A binder for the glutaredoxin subunit of a class Ib ribonucleoside-diphosphate reductase from Bacillaceae faces a chemically mixed site. Polar loops, basic side chains and exposed hydrophobic groups lie close together, and any polar group stripped of water there needs a new partner. The binder considered here is a nanobody, numbered sequentially along its chain. All structures and effects on binding come from a prediction model, and are presumably reasonable guesses rather than measurements.

The target sequence is: MTKQSVTIYSHDQSQKSQRLKEQLDVWGVNYKEKNITDNPNYLLELQKQGVFATPAIFIDDTCIEGLQLDRIKHELQI

The starting nanobody is: EVQLVESGGGLVQAGESLRLSCAASGSTLPINNAGWYRQPPGKQREGVAAIFSDGLTSYAESVKGRFAISKANAKNTVYLQMNSLRPEDTAVYYCKVDIGLGDYWGQGTQVTVSS

Computed backbone of the complex, before any changes:
């Protein structure tokens, strides 16, 4: 129903990144994953946004850093 | 439980160097990600550098080529080598480490660069 753009930046050795992906899957949220372990250029994208940690989720124009599940759920309107 | 001890700050002249240290204690879990942030006088806190467990590093454009982040895994310690310091680098510097699902912040250390 909701037509939001959802992108996450992740890192394989980040426990919080894995936890976020698991939760989004449980919620049935479609998202694009930019995995820094697979492509370090994604870290440059985060650096330009002033973000220096993973995970980071972008829901349309809103960036939420870390494992803030209550905020993320609210922003996703679910 | 997890405690971070920051050290190495102080007053220096422009062009000089400082090395900040951040030692983590109280955890048996590995550090997933570590970084340095700074808060200049009257400004919001900003990211400076990060290092990931696989050794990948990231830097703010304003410090690239002058600052180097590193870690000593055996000591659970993260370092920030700050070279060619400028008055604009004056700030309280904070260490942040991610361990497990938790985020931990140091109390901050003052770095003052005089002209």
């Amino acid at each position: 129903m909701t037509k939001q753009s959802v992108t996450i930046y992740s890192h394989d050795q980040s426990q919080k990144s894995q936890r976020l992906k698991e939760q989004l899957d449980v919620w049935g949220v479609n998202y694009k994953e930019k995995n820094i372990t697979d492509n370090p250029n994604y870290l440059l994208e985060l650096q330009k946004q002033g973000v220096f940690a993973t995970p980071a989720i972008f829901i349309d124009d809103t960036c939420i850093e870390g494992l803030q599940l209550d905020r993320i759920k609210h922003e996703l309107q679910i | 439980e997890v405690q971070l001890v920051e050290s190495g700050g102080g007053l220096v002249q422009a062009g000089e160097s400082l090395r900040l240290s951040c030692a983590a204690s109280g955890s048996t879990l590995p550090i997933n990600n570590a970084g340095w942030y700074r808060q200049p006088p009257g400004k919001q806190r900003e990211g400076v550098a990060a290092i990931f467990s696989d050794g990948l590093t990231s830097y703010a454009e304003s410090v690239k080529g002058r600052f180097a982040i590193s870690k000593a895994n055996a000591k659970n310690t993260v370092y920030l080598q700050m070279n060619s310091l400028r008055p604009e680098d004056t700030a309280v510097y904070y260490c942040k480490v991610d361990i497990g699902l938790g985020d931990y912040w140091g109390q901050g250390t003052q770095v003052t660069v005089s002209s």

At the outset, CDR2 lies against the target's His11, Gln13, Pro40, Leu43, Gln47, Phe52 and Thr54, while CDR3 meets its Gln15 and Lys16. Each step alters the incumbent, the best design so far, and is compared with it. Changes are always to the nanobody.

The first step combines Ser58Gly and Tyr59Arg in CDR2. Ser58 rests on the target's Leu43 and Phe52, and the backbone of Tyr59 hydrogen-bonds to its Gln47. The pair is predicted to be very harmful. Arg59 keeps the backbone bond, but Gly58 only grazes the target, so lost packing is a plausible cause, although arginine may share the blame.

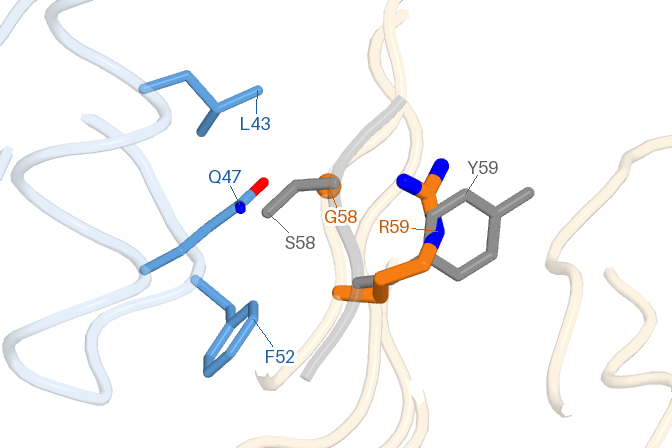
Ser58Gly and Tyr59Arg by target Leu43, Gln47 and Phe52, with old side chains gray, new ones orange and target residues blue. The close-ups each come from a single predicted structure, whose polar contacts are dashed; the text goes by what most predictions agree on, which may be fewer bonds.

Ser53Asp replaces a CDR2 serine that hydrogen-bonds to the target's Gln13. The calculation strongly disfavors it. The aspartate loses that bond and only brushes target His11 and Gln13, suggesting that in these surroundings its charge finds no compensating partner.

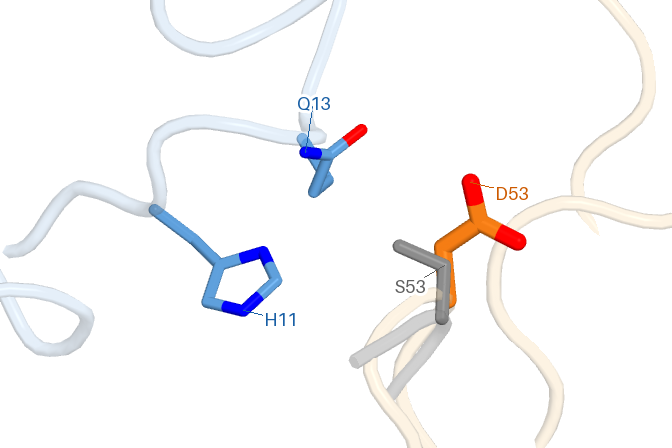
Ser53Asp with target His11 and Gln13.

Next come Asn32Leu in CDR1 and Leu56Ile in CDR2. Asn32 skims the target's Gln13 and Gln15, while Leu56 packs against its Pro40 and Leu43. The variant is a much poorer predicted binder. The model cannot place it reliably on the target, leaving no contacts from which to judge either change.

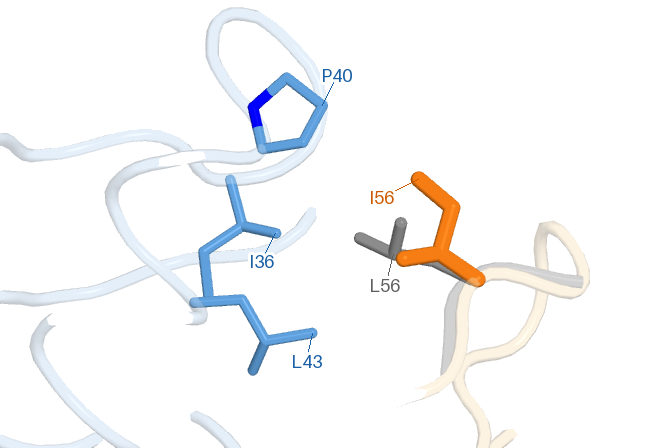
Leu56Ile, overlaid on the earlier pose, with target Ile36, Pro40 and Leu43.

Asn33Glu alters a CDR1 residue in slight contact with the target's Phe52 and Ala53. It is predicted to be helpful, and the variant becomes the incumbent. Glu33 hydrogen-bonds to both the side chain and the backbone of target Thr54, probably because its longer arm brings a good acceptor within reach. Nearby, the nanobody's Phe52 trades target His11 for Ala53, and Leu56 leaves target Pro40.

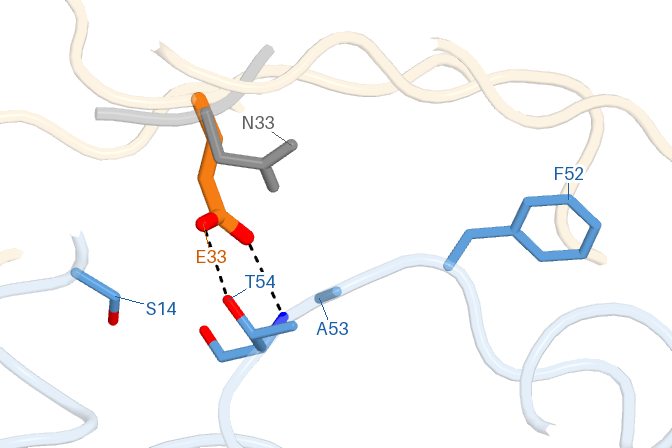
Asn33Glu with target Ser14, Phe52, Ala53 and Thr54.

Leu56Val and Leu101Trp exchange two leucines, one in CDR2 lying on the target's Leu43, the other in CDR3 on its Gln15 and Lys16. Together they are heavily disfavored by the calculation. Tryptophan extends to target Arg19 and Leu67, but valine hardly reaches Leu43, and Ser53 loses its bond to target Gln13. Added bulk in CDR3 apparently fails to offset a loosened CDR2, and might itself displace it.

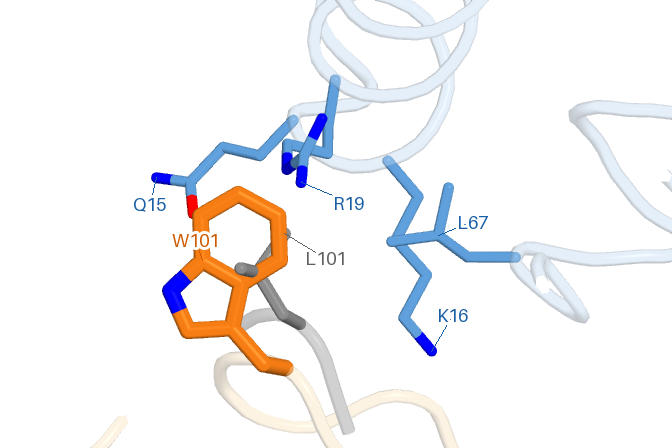
Leu101Trp with target Gln15, Lys16, Arg19 and Leu67.

The following step pairs Asn32Asp with Asp103Glu. Asn32 lies just at the edge of the target's Gln15, and Asp103 in CDR3 forms a salt bridge with its Lys16. This gives a better predicted binder, and both changes are kept. Glu103 preserves the bridge, while Asp32 sits loosely along target Gln13, Ser14 and Gln15. The nanobody's Phe52 and Leu56 regain target His11 and Pro40, though other packing is lost and its Lys96 approaches target Lys16. Negative charge may suit the loop leading to that lysine, but neither change is isolated.

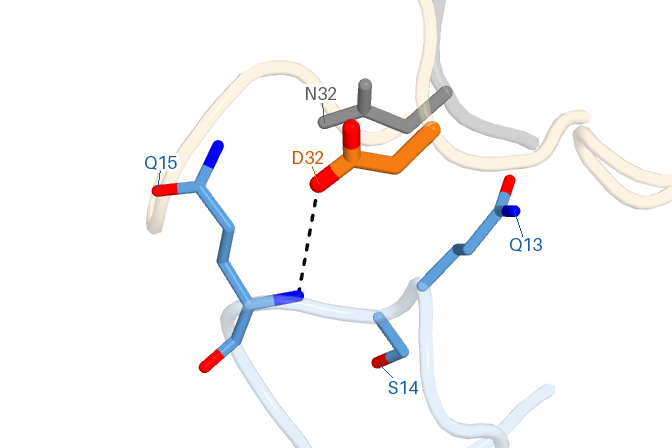
Asn32Asp with target Gln13, Ser14 and Gln15.

In CDR3, Lys96Ile removes the positive charge near the target's Lys16, and Gly100Asp replaces a glycine that grazes its Gln15 and Lys16. The predicted effect is severely harmful, so the incumbent stands. Ile96 makes no lasting contact, and Asp100 merely brushes Gln15 without forming a salt bridge. The contacts do not explain the loss; a disturbed loop shape is one possibility.

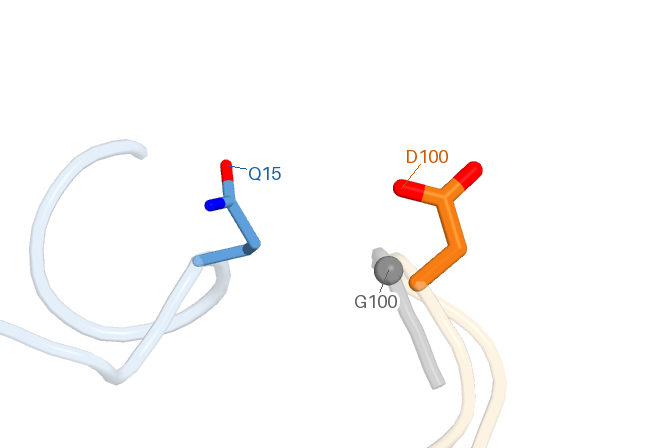
Gly100Asp with target Gln15.

Asp54Leu and Gly100Ala follow. Asp54 in CDR2 packs against and hydrogen-bonds to the target's His11, whereas Gly100 remains peripheral. The calculation favors the pair, which is carried forward. Leu54 only skims target Thr37 and Ala100 adds no contact, but Glu33 now bonds to His11, Asp32 settles on target Gln13, and the nanobody's Phe52 recovers target Ala53. Removing one carboxylate may free the histidine for another, though alanine could also steady CDR3.

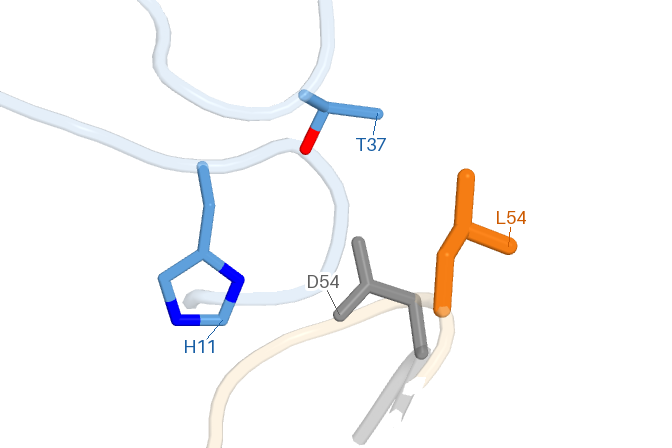
Asp54Leu with target His11 and Thr37.

Tyr59Val is then tried with Asp98Lys. Tyr59 still bonds through its backbone to the target's Gln47, and Asp98 in CDR3 packs against its Lys16 in a salt bridge. A far poorer predicted binder results, and no dependable pose emerges. Turning an attraction to Lys16 into a repulsion is the likeliest reason, although valine's part is unknown.

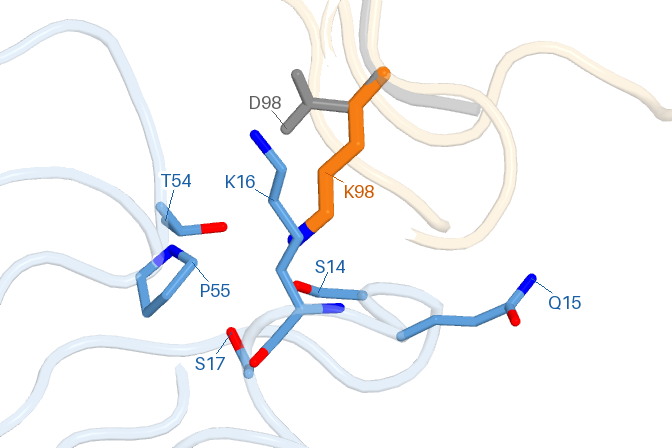
Asp98Lys, overlaid on the earlier pose, with target Ser14, Gln15, Lys16, Ser17, Thr54 and Pro55.

Ser53Phe replaces a serine that by now lies against the target's His11 and Gln13 and hydrogen-bonds to its Thr37. The change is predicted to be very harmful. Phe53 retains only Gln13, while the nanobody's Glu33 and Phe52 both lose packing on target Thr54. The ring cannot make the hydrogen bond and is probably too large for this polar niche.

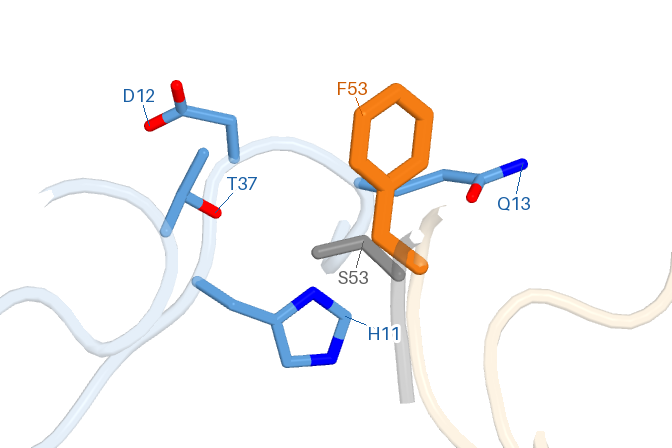
Ser53Phe with target His11, Asp12, Gln13 and Thr37.

Asp32Gly removes a side chain that now rests on the target's Gln13 and hydrogen-bonds to the backbone of its Gln15. This is sharply disfavored by the calculation. Glycine holds no steady contact, and Ser53 loses target His11 and Thr37, despite some new packing elsewhere. The aspartate thus appears to anchor CDR1 and help position CDR2.

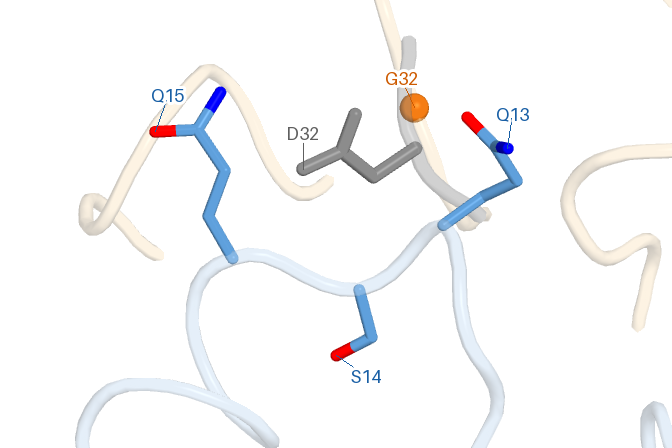
Asp32Gly with target Gln13, Ser14 and Gln15.

Ser53Asp returns, accompanied by Tyr59Lys. In the incumbent, Ser53 contacts the target's His11, Gln13 and Thr37, and Tyr59 makes its backbone bond to target Gln47. The combination is predicted to be helpful and becomes the new incumbent. Asp53 keeps all three contacts, including the Thr37 hydrogen bond, despite the like charge of target Asp12 nearby. Lys59 keeps the backbone bond, and Asp32 gains target Ser14. The contrast with the earlier Ser53Asp may reflect the new Thr37 partner or the removal of the neighboring Asp54, though Lys59 could equally be responsible.

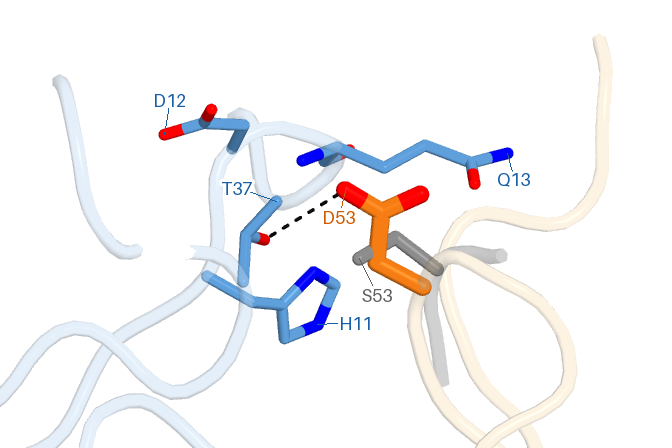
Ser53Asp with target His11, Asp12, Gln13 and Thr37.

Leu56Ile and Asp98Glu alter the residues that meet the target's Pro40 and Lys16, respectively. The outcome is a much poorer predicted binder. Ile56 adds target Ile36 and Glu98 keeps the salt bridge, but Ser58 loses packing on target Gln47 and Leu101 on target Arg19. These modest losses hardly explain the result, though altered branching or length may shift the fit.

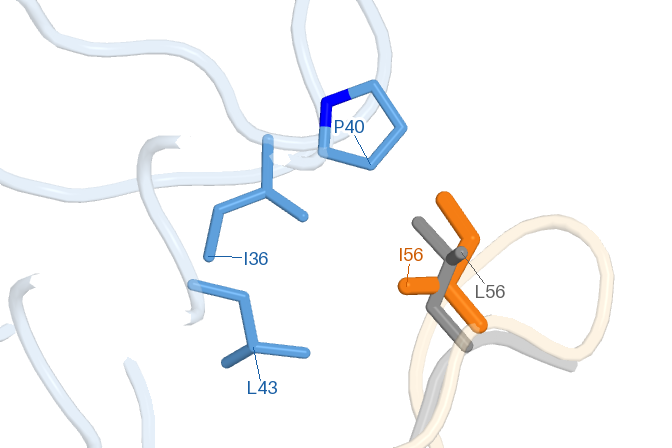
Leu56Ile with target Ile36, Pro40 and Leu43.

Glu33Asp and Ala100Gly each remove one carbon. Glu33 bonds to the target's His11 and to the side chain and backbone of its Thr54, while Ala100 grazes its Gln15 and Lys16. The calculation disfavors the pair. Asp33 keeps the side-chain bonds but misses the backbone, and Asp32 loses its hold on target Gln13, Ser14 and Gln15. A shorter acid may pull CDR1 out of place, although the glycine could contribute.

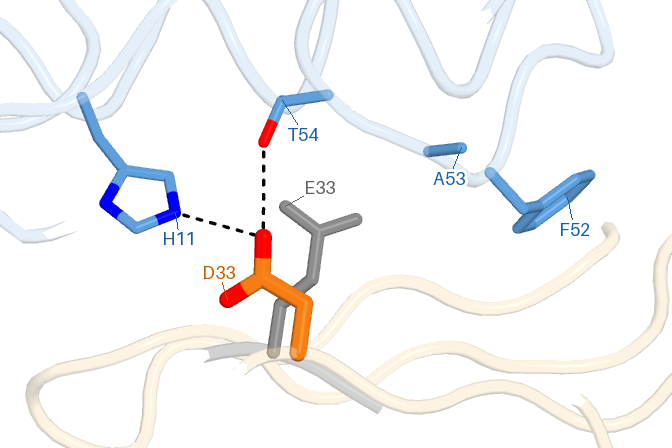
Glu33Asp with target His11, Phe52, Ala53 and Thr54.

Gly102Tyr puts a ring at a CDR3 position that scarcely meets the target's Lys16. It is predicted to be harmless but brings no gain, and the incumbent is retained. Tyrosine makes the same marginal contact, so it probably points away from the interface.

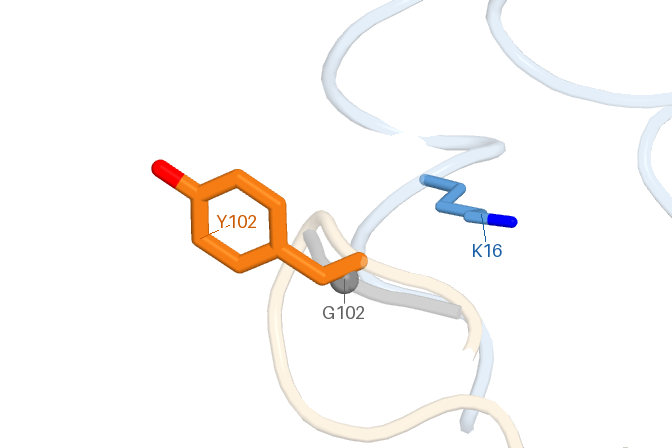
Gly102Tyr with target Lys16.

Glu33Phe is combined with Phe52Leu. Glu33 holds the target's His11 and Thr54, and the nanobody's Phe52 in CDR2 packs against target His11, Leu43, Ala53 and Thr54. The calculation strongly disfavors this variant. Phe33 lies on target Phe52, Ala53 and Thr54, Leu52 shifts toward target Ile36, and Asp32 loses its bond to the target's Gln15 backbone. Hydrophobic contact seemingly cannot replace the glutamate's hydrogen bonds, though the smaller residue at 52 may also cost something.

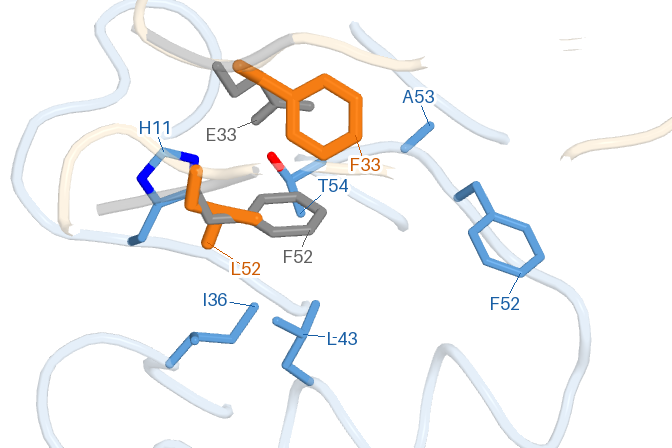
Phe52Leu and Glu33Phe with target His11, Ile36, Leu43, Phe52, Ala53 and Thr54.

The best design overall carries Asn32Asp, Asn33Glu, Ser53Asp, Asp54Leu, Tyr59Lys, Gly100Ala and Asp103Glu. It is a far better predicted binder than the starting nanobody, and its interface is modelled with confidence.

Its sequence is: EVQLVESGGGLVQAGESLRLSCAASGSTLPIDEAGWYRQPPGKQREGVAAIFDLGLTSKAESVKGRFAISKANAKNTVYLQMNSLRPEDTAVYYCKVDIALGEYWGQGTQVTVSS

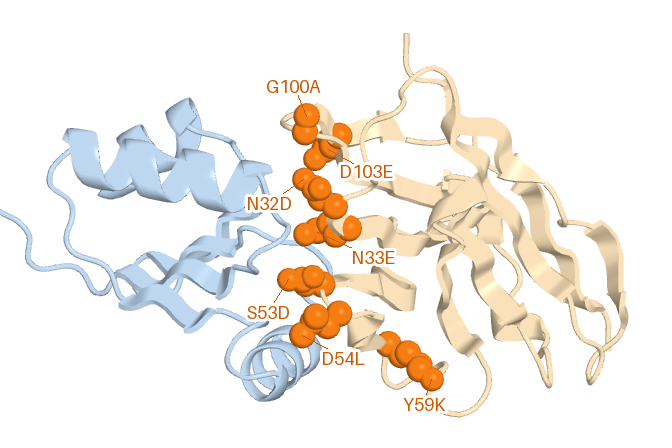
The final complex, with the target pale blue, the nanobody pale orange and side chains that differ from the start as orange spheres.

For this target, the predictions favor acidic side chains placed where they find partners. The clearest evidence is in CDR1, where Glu33 reaches target Thr54 and His11, and Asp32 bonds to the backbone of target Gln15. In CDR3, Asp98 and Glu103 form salt bridges with target Lys16, while Leu101 covers target Gln15, Lys16 and Arg19.

In CDR2, the favored arrangement has the nanobody's Phe52 against target His11, Leu43, Ala53 and Thr54, Leu56 on target Pro40, and Ser58 by target Leu43, Gln47 and Phe52. Position 53 suits a small polar residue able to bond to target Thr37, with aspartate depending on its context. Position 54 can do without its acid, and position 59 acts through its backbone.

The predictions argue against glycine at 32 and an aromatic ring at 53. Less firmly, since the evidence comes from paired changes, they also argue against shortening Glu33 or making it hydrophobic, β-branched residues at 56, glycine at 58, and replacing Lys96 or Asp98.